Biochemist: The target is the chaperone modulatory protein CbpM: MATHAEIMICTDELCQRISVTVTDMREIVAHGIIEPVNADPDDWQFTPETATLAARAVRLHRDLQIDWPGVALALELLDELQQLKRENRRLLRRLERFG

The starting nanobody, numbered sequentially along its chain, is: QVQLVESGGGLVQAGGSLRLSCAVSGRTDDTTAYGWFRQAPGKEREFVAGIIVSSGTTYVADSAKGRFTISRDNAKNSVYLQMDSLKPEDTALYYCAARFGNPDFPLRKESRYKYWGQGTQVTVSS

A model of the two together, with the target as the first chain:
Amino acid sequence: MATHAEIMICTDELCQRISVTVTDMREIVAHGIIEPVNADPDDWQFTPETATLAARAVRLHRDLQIDWPGVALALELLDELQQLKRENRRLLRRLERFG
Amino acid sequence: QVQLVESGGGLVQAGGSLRLSCAVSGRTDDTTAYGWFRQAPGKEREFVAGIIVSSGTTYVADSAKGRFTISRDNAKNSVYLQMDSLKPEDTALYYCAARFGNPDFPLRKESRYKYWGQGTQVTVSS
Repeated sequence: MATHAEIMICTDELCQRISVTVTDMREIVAHGIIEPVNADPDDWQFTPETATLAARAVRLHRDLQIDWPGVALALELLDELQQLKRENRRLLRRLERFG
Repeated sequence: QVQLVESGGGLVQAGGSLRLSCAVSGRTDDTTAYGWFRQAPGKEREFVAGIIVSSGTTYVADSAKGRFTISRDNAKNSVYLQMDSLKPEDTALYYCAARFGNPDFPLRKESRYKYWGQGTQVTVSS
């Protein structure tokens, strides 16, 4: 449950925004790509940030023609890559102070 | 590197309350979420509750909903788990964990947490 007064997005609204069926949305959640704030599948609520992640997942699914487990892996790998890039930039800044 | 030290565990009678604390130190500016997990003897470790640093949004497992509350005190670099209406099935070793990366990925996925405390034992007697 969200602890801040945020605007929540229900399943039907999210499905409409990202152009997927409810069946697709359930698969996206089941494969761990996104997580609703609450557990009841008849009353899932999503944050706007989660909706953005779902849209990205749908674009990967369509653009790469990969199934939902593949999308989950791709998103995980892309997130790790971004973390490594951030650390690399941090290390380079430290070296620049000596150069 | 992030260090996590849990405290506040102990023996409590069913129906009682405990407040677990997790002291966080080290390089915390990359941490995007914290979670509490627990492991009962002979069982796999399971998610209990999580909190996103930036928004304060919390997630609580169904088994703990309405009874447990996760919170964070930014000034003290501490994460808390308030446990009310405790049951014998809540008996477990409770771990605090920290994760990096996009906080909007599901908080219950244990594999995303890079740093873990050593755990604090909670025992609930009937």

Structural biologist: Every structure and outcome here is predicted, and none is measured.

Biochemist: Before I order S55L/P106S in the nanobody, does it hurt binding?

Structural biologist: Yes, predicted binding suffers. Ser55 in CDR2 has a backbone hydrogen bond with target His4, and Pro106 in CDR3 rests against target Gly32, Ile34 and Glu35. This candidate cannot be placed reliably, so neither mutation takes the blame alone. The start remains the running best.

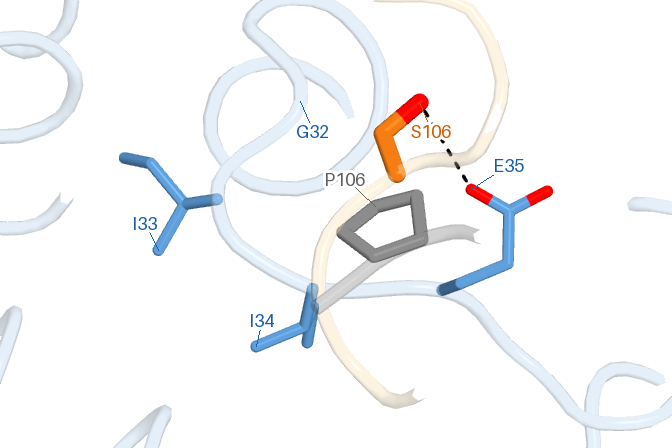
P106S is shown with the old side chain gray, the new one orange, and target Gly32, Ile33, Ile34 and Glu35 blue. These views use one predicted model apiece and draw its polar contacts as dashes; some don't hold up in repeat predictions, and the text doesn't count them.

Biochemist: If D30S/G56A were made, would it lose grip?

Structural biologist: Yes, its modelled grip loosens, and its position is uncertain. Serine removes the salt bridge from CDR1 Asp30 to target Arg90, but also a like charge near target Glu87. Alanine may restrict CDR2 where Gly56 grazes target Thr3 and His4. Neither is kept.

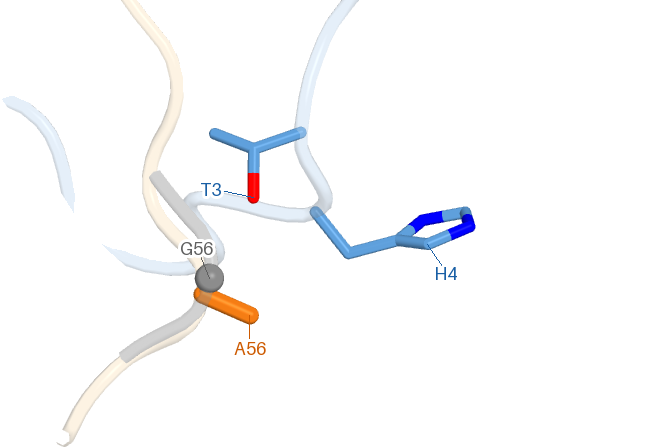
G56A is shown with target Thr3 and His4.

Biochemist: Is T57L/F100R/F105L bad news for binding?

Structural biologist: No, it's predicted good news, and becomes the running best. In CDR3, Arg100 forms a salt bridge with target Glu87, where phenylalanine only brushed Gln83. Leu57 gives up threonine's hydrogen bond to target Glu6, while Leu105 keeps the packing against target Leu53 and Asp79 but not Leu75. A positive charge plausibly suits this acidic helix, though no mutation is isolated.

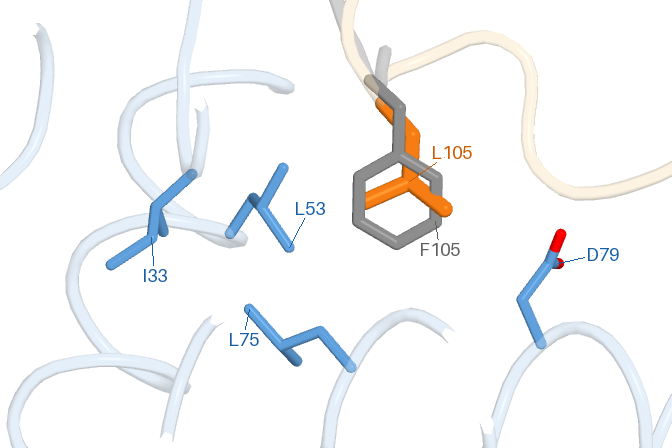
F105L is shown with target Ile33, Leu53, Leu75 and Asp79.

Biochemist: Before I order L107P, does it hurt binding?

Structural biologist: Yes, predicted binding suffers badly, so Leu107 stays. Its backbone hydrogen-bonds to target Glu35, whereas the proline candidate has no dependable placement. Proline lacks an amide hydrogen and constrains the backbone, so it may distort CDR3.

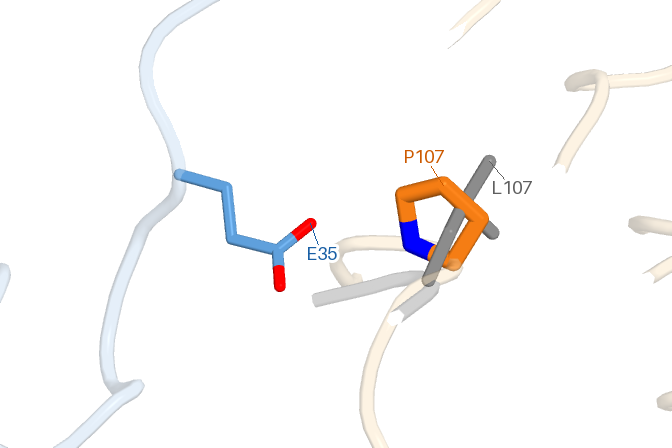
L107P is shown with target Glu35.

Biochemist: Would D104N/P106T lose grip?

Structural biologist: No, its computed grip tightens, and both carry forward. Asn104 still lies against target Glu49, presumably with less repulsion than aspartate. Thr106 trades some of proline's packing for a hydrogen bond to target Glu35. Binder Lys109 and Arg112 now pack against target Glu76, although binder Leu107 and Arg108 lose backbone hydrogen bonds to Glu35.

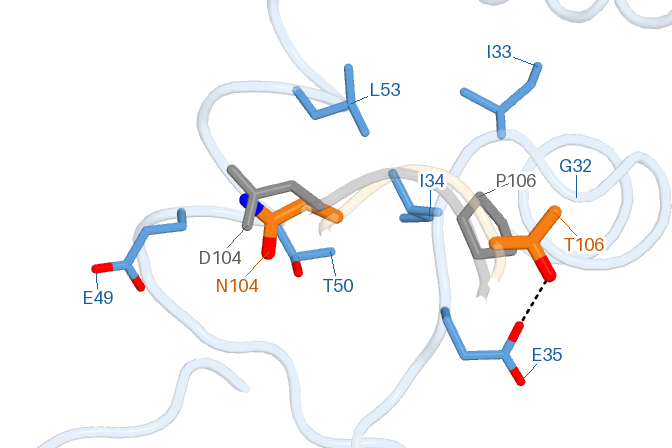
D104N/P106T is shown with target residues including Gly32, Glu35 and Glu49.

Biochemist: Is T58F/Y59R/R100N bad news?

Structural biologist: Neither good nor bad in the prediction, so the running best stands. Arg59 adds a salt bridge to target Glu35, where tyrosine only packed, plus hydrogen bonds to the target backbone at Glu35 and Pro36. However, Asn100 loses arginine's packing against target Gln83, and binder Thr106 loses its hydrogen bond. Phe58 makes no lasting contact, where threonine grazed target Met1. Gains and losses may cancel.

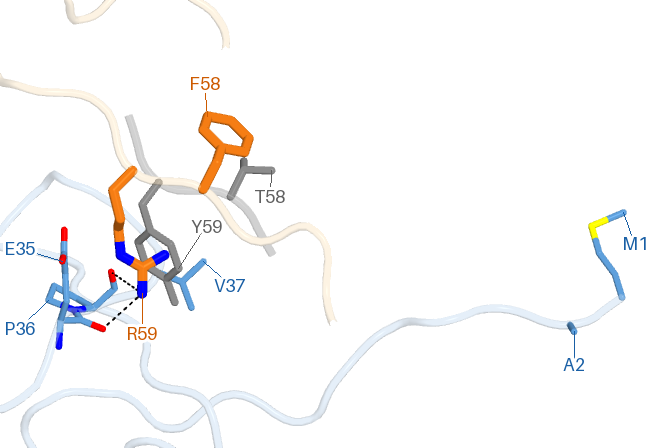
T58F/Y59R is shown with target residues including Met1, Glu35 and Pro36.

Biochemist: Before L57F/T58N goes on the order sheet, does it hurt binding?

Structural biologist: Yes, expected binding falls sharply, and both are dropped. Leu57 only skims target Ala2 and Thr47, and Thr58 skims target Met1. Such light contacts don't explain the loss, and the candidate has no trustworthy arrangement to inspect.

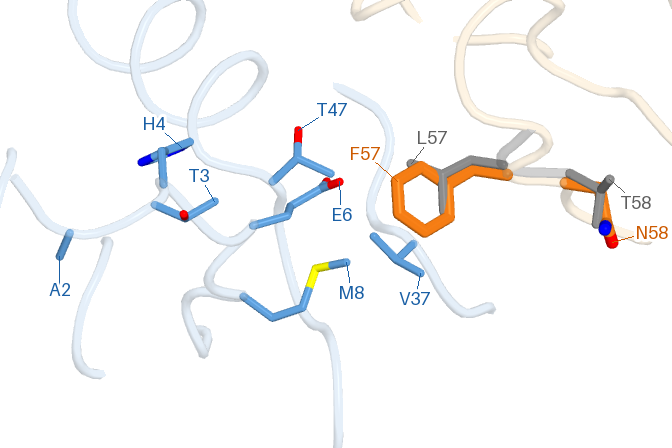
L57F/T58N is shown with target residues including Ala2, Val37 and Thr47.

Biochemist: If R100I/N102Q were made, would it lose grip?

Structural biologist: Yes, its modelled grip loosens greatly, with no clear docking, so neither stays. Arg100 packs against target Gln83, and Asn102 has a backbone hydrogen bond with target Asp79. An earlier candidate replaces Arg100 without net harm, which casts suspicion on the longer Gln102, but branched isoleucine could also disturb CDR3.

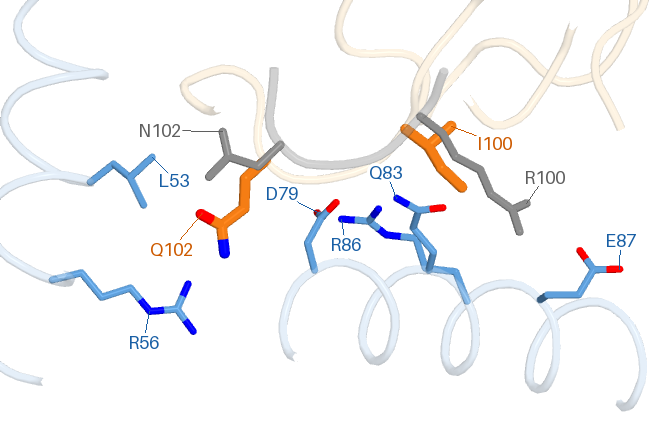
R100I/N102Q is shown with target residues including Asp79, Gln83 and Glu87.

Biochemist: Is Y59N/N102F bad news for binding?

Structural biologist: Yes, very bad news in the prediction, and it is set aside. It removes the Tyr59 ring from target Glu35 and puts a bulky, nonpolar ring where Asn102 meets target Asp79. Either could hurt, and the new contacts are too uncertain to decide.

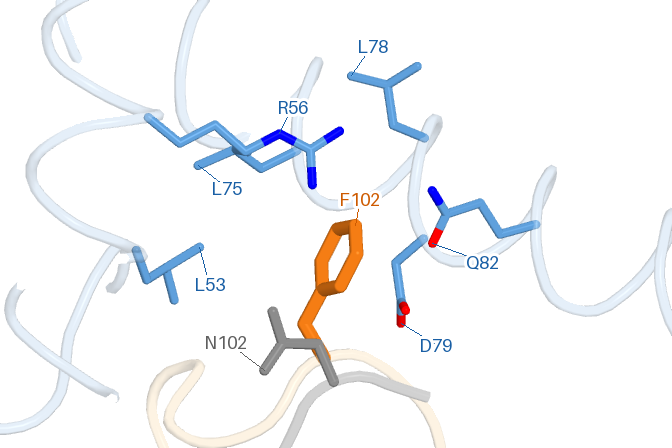
N102F is shown with target residues including Leu53, Arg56 and Asp79.

Biochemist: Before I order T58D/R108K, does it hurt binding?

Structural biologist: Yes, predicted binding suffers, so neither is kept. Lys108 retains the salt bridge to target Glu35 but loses arginine's packing, suggesting that charge alone is insufficient. Asp58 loses a faint touch on target Met1 and may contribute too.

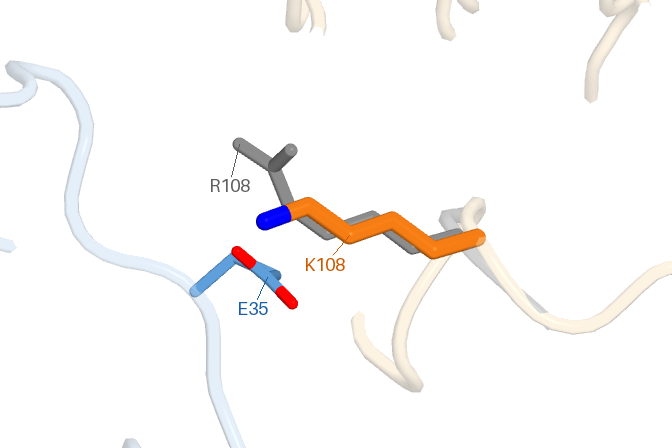
R108K is shown with target Glu35.

Biochemist: Would G101S/K109L lose grip?

Structural biologist: Yes, its computed grip is far looser, with no reliable placement, and the running best holds. Leucine cannot reproduce the salt bridge from Lys109 to target Glu76, a plausible cost. Serine also adds a side chain where Gly101 brushes target Asp79 and Gln83.

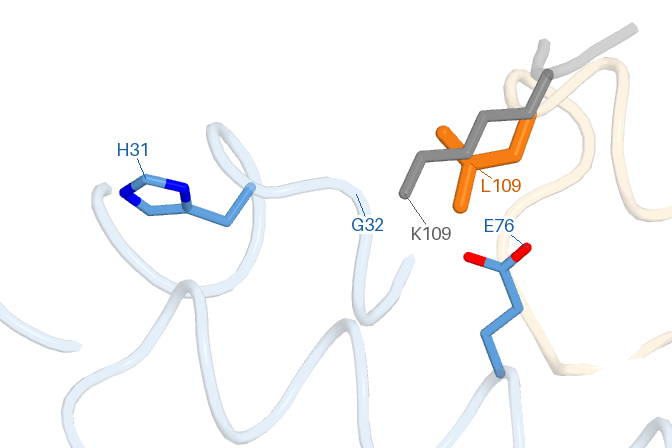
K109L is shown with target His31, Gly32 and Glu76.

Biochemist: Is R108H bad news?

Structural biologist: Yes, predicted binding is much weaker, so Arg108 stays. Histidine hydrogen-bonds to target Glu35 but loses both the salt bridge and the packing. It is probably too short and too weakly charged to replace arginine.

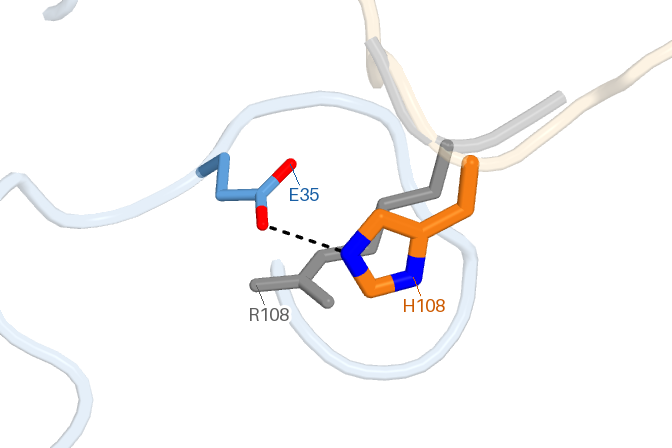
R108H is shown with target Glu35.

Biochemist: Before I order G101N, does it hurt binding?

Structural biologist: Yes, on this running best predicted binding suffers severely, and glycine stays. Gly101 only grazes target Asp79 and Gln83, and the candidate cannot be positioned with confidence, so the contacts offer no explanation.

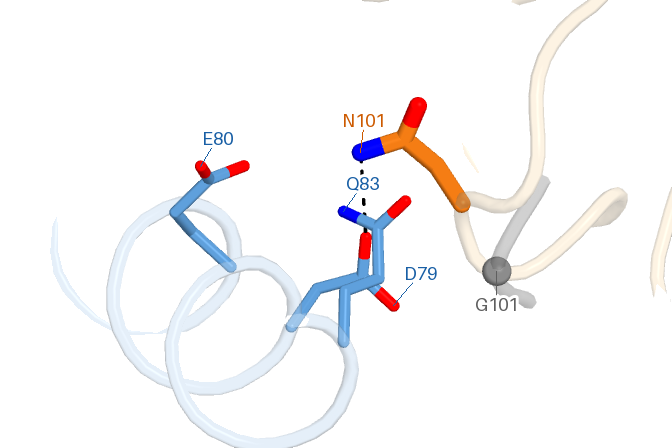
G101N is shown with target Asp79, Glu80 and Gln83.

Biochemist: If S54K/N104Y were made, would it lose grip?

Structural biologist: No, its modelled grip tightens, making it the running best. Tyr104 extends asparagine's packing from target Glu49 to Thr50. Binder Leu105 regains target Leu75, while binder Thr106 loses its packing against target Gly32. Position 54 makes no lasting contact before or after, so the ring is the likelier contributor, though it is not isolated.

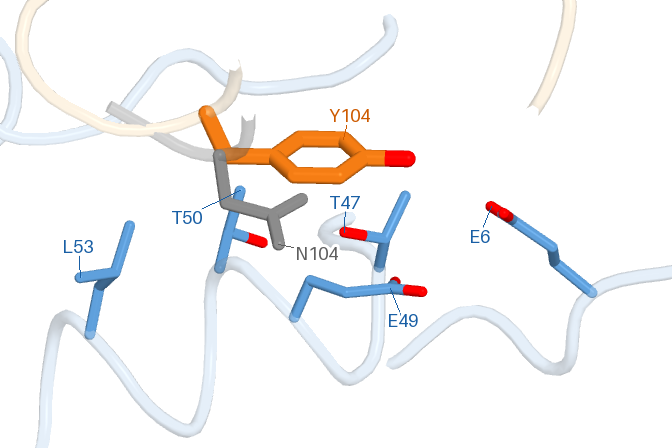
N104Y is shown with target residues including Glu49, Thr50 and Leu53.

Biochemist: Is G101N bad news on this running best?

Structural biologist: No, here it's predicted good news, and it carries forward. Asn101 hydrogen-bonds to target Glu80, where glycine only skimmed the helix. The same mutation is very damaging without S54K/N104Y, so that pair may seat CDR3 in a way that accommodates asparagine.

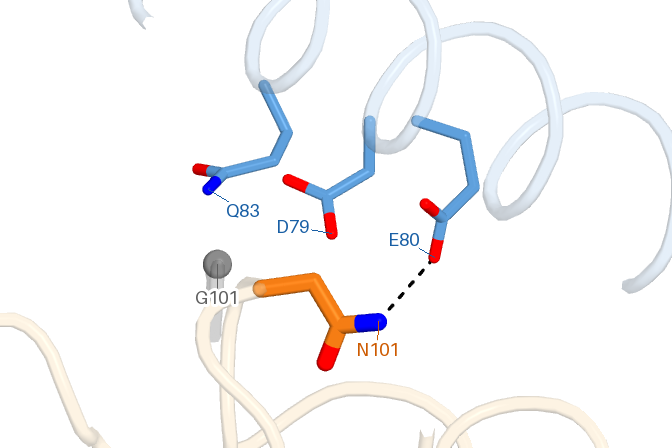
G101N is shown with target Asp79, Glu80 and Gln83.

Biochemist: Before I order T32S, does it hurt binding?

Structural biologist: No, it's predicted to be essentially neutral, and is not adopted. Neither side chain at this CDR1 position holds a contact with the target, which probably explains why.

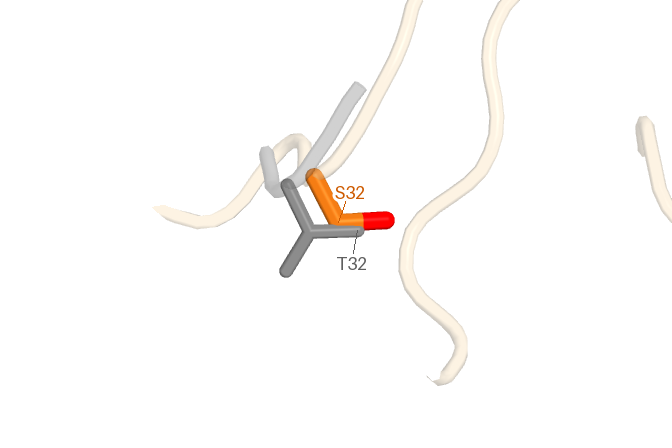
T32S is shown with no target residue near enough to draw.

Biochemist: Which design is best overall?

Structural biologist: The one carrying S54K/T57L/F100R/G101N/D104Y/F105L/P106T. It has a confidently modelled interface and is predicted to bind far better than the start: QVQLVESGGGLVQAGGSLRLSCAVSGRTDDTTAYGWFRQAPGKEREFVAGIIVKSGLTYVADSAKGRFTISRDNAKNSVYLQMDSLKPEDTALYYCAARRNNPYLTLRKESRYKYWGQGTQVTVSS

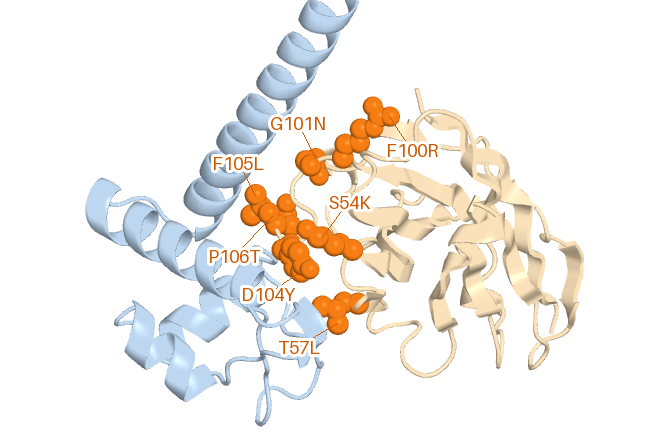
The final complex is shown with the target pale blue, the binder pale orange, and side chains that differ from the start as orange spheres.

Biochemist: What does this target want from a binder?

Structural biologist: The predictions favor a CDR3 that meets acidic residues with positive charges and hydrogen bonds. The clearest case is Arg108 against target Glu35, with the CDR2 ring of Tyr59 alongside. Lys109 pairs with target Glu76, and Arg112 with target Asp79 and Glu80. Among the small polar residues, Asn101 bonds to target Glu80, Asn102 to target Asp79 through a backbone bond, and Thr106 to target Glu76 and the Ile33 backbone.

For packing, they favor an aromatic Tyr104 over target Glu49 and Thr50, and a hydrophobic Leu105 against target Leu53 and Leu75, although both arrive with other mutations.

They disfavor proline at binder position 107, histidine at 108, and Asn101 without S54K/N104Y. Less certainly, because the mutations come in pairs, they also argue against lysine at 108, enlarging Asn102 or removing the charge of Lys109.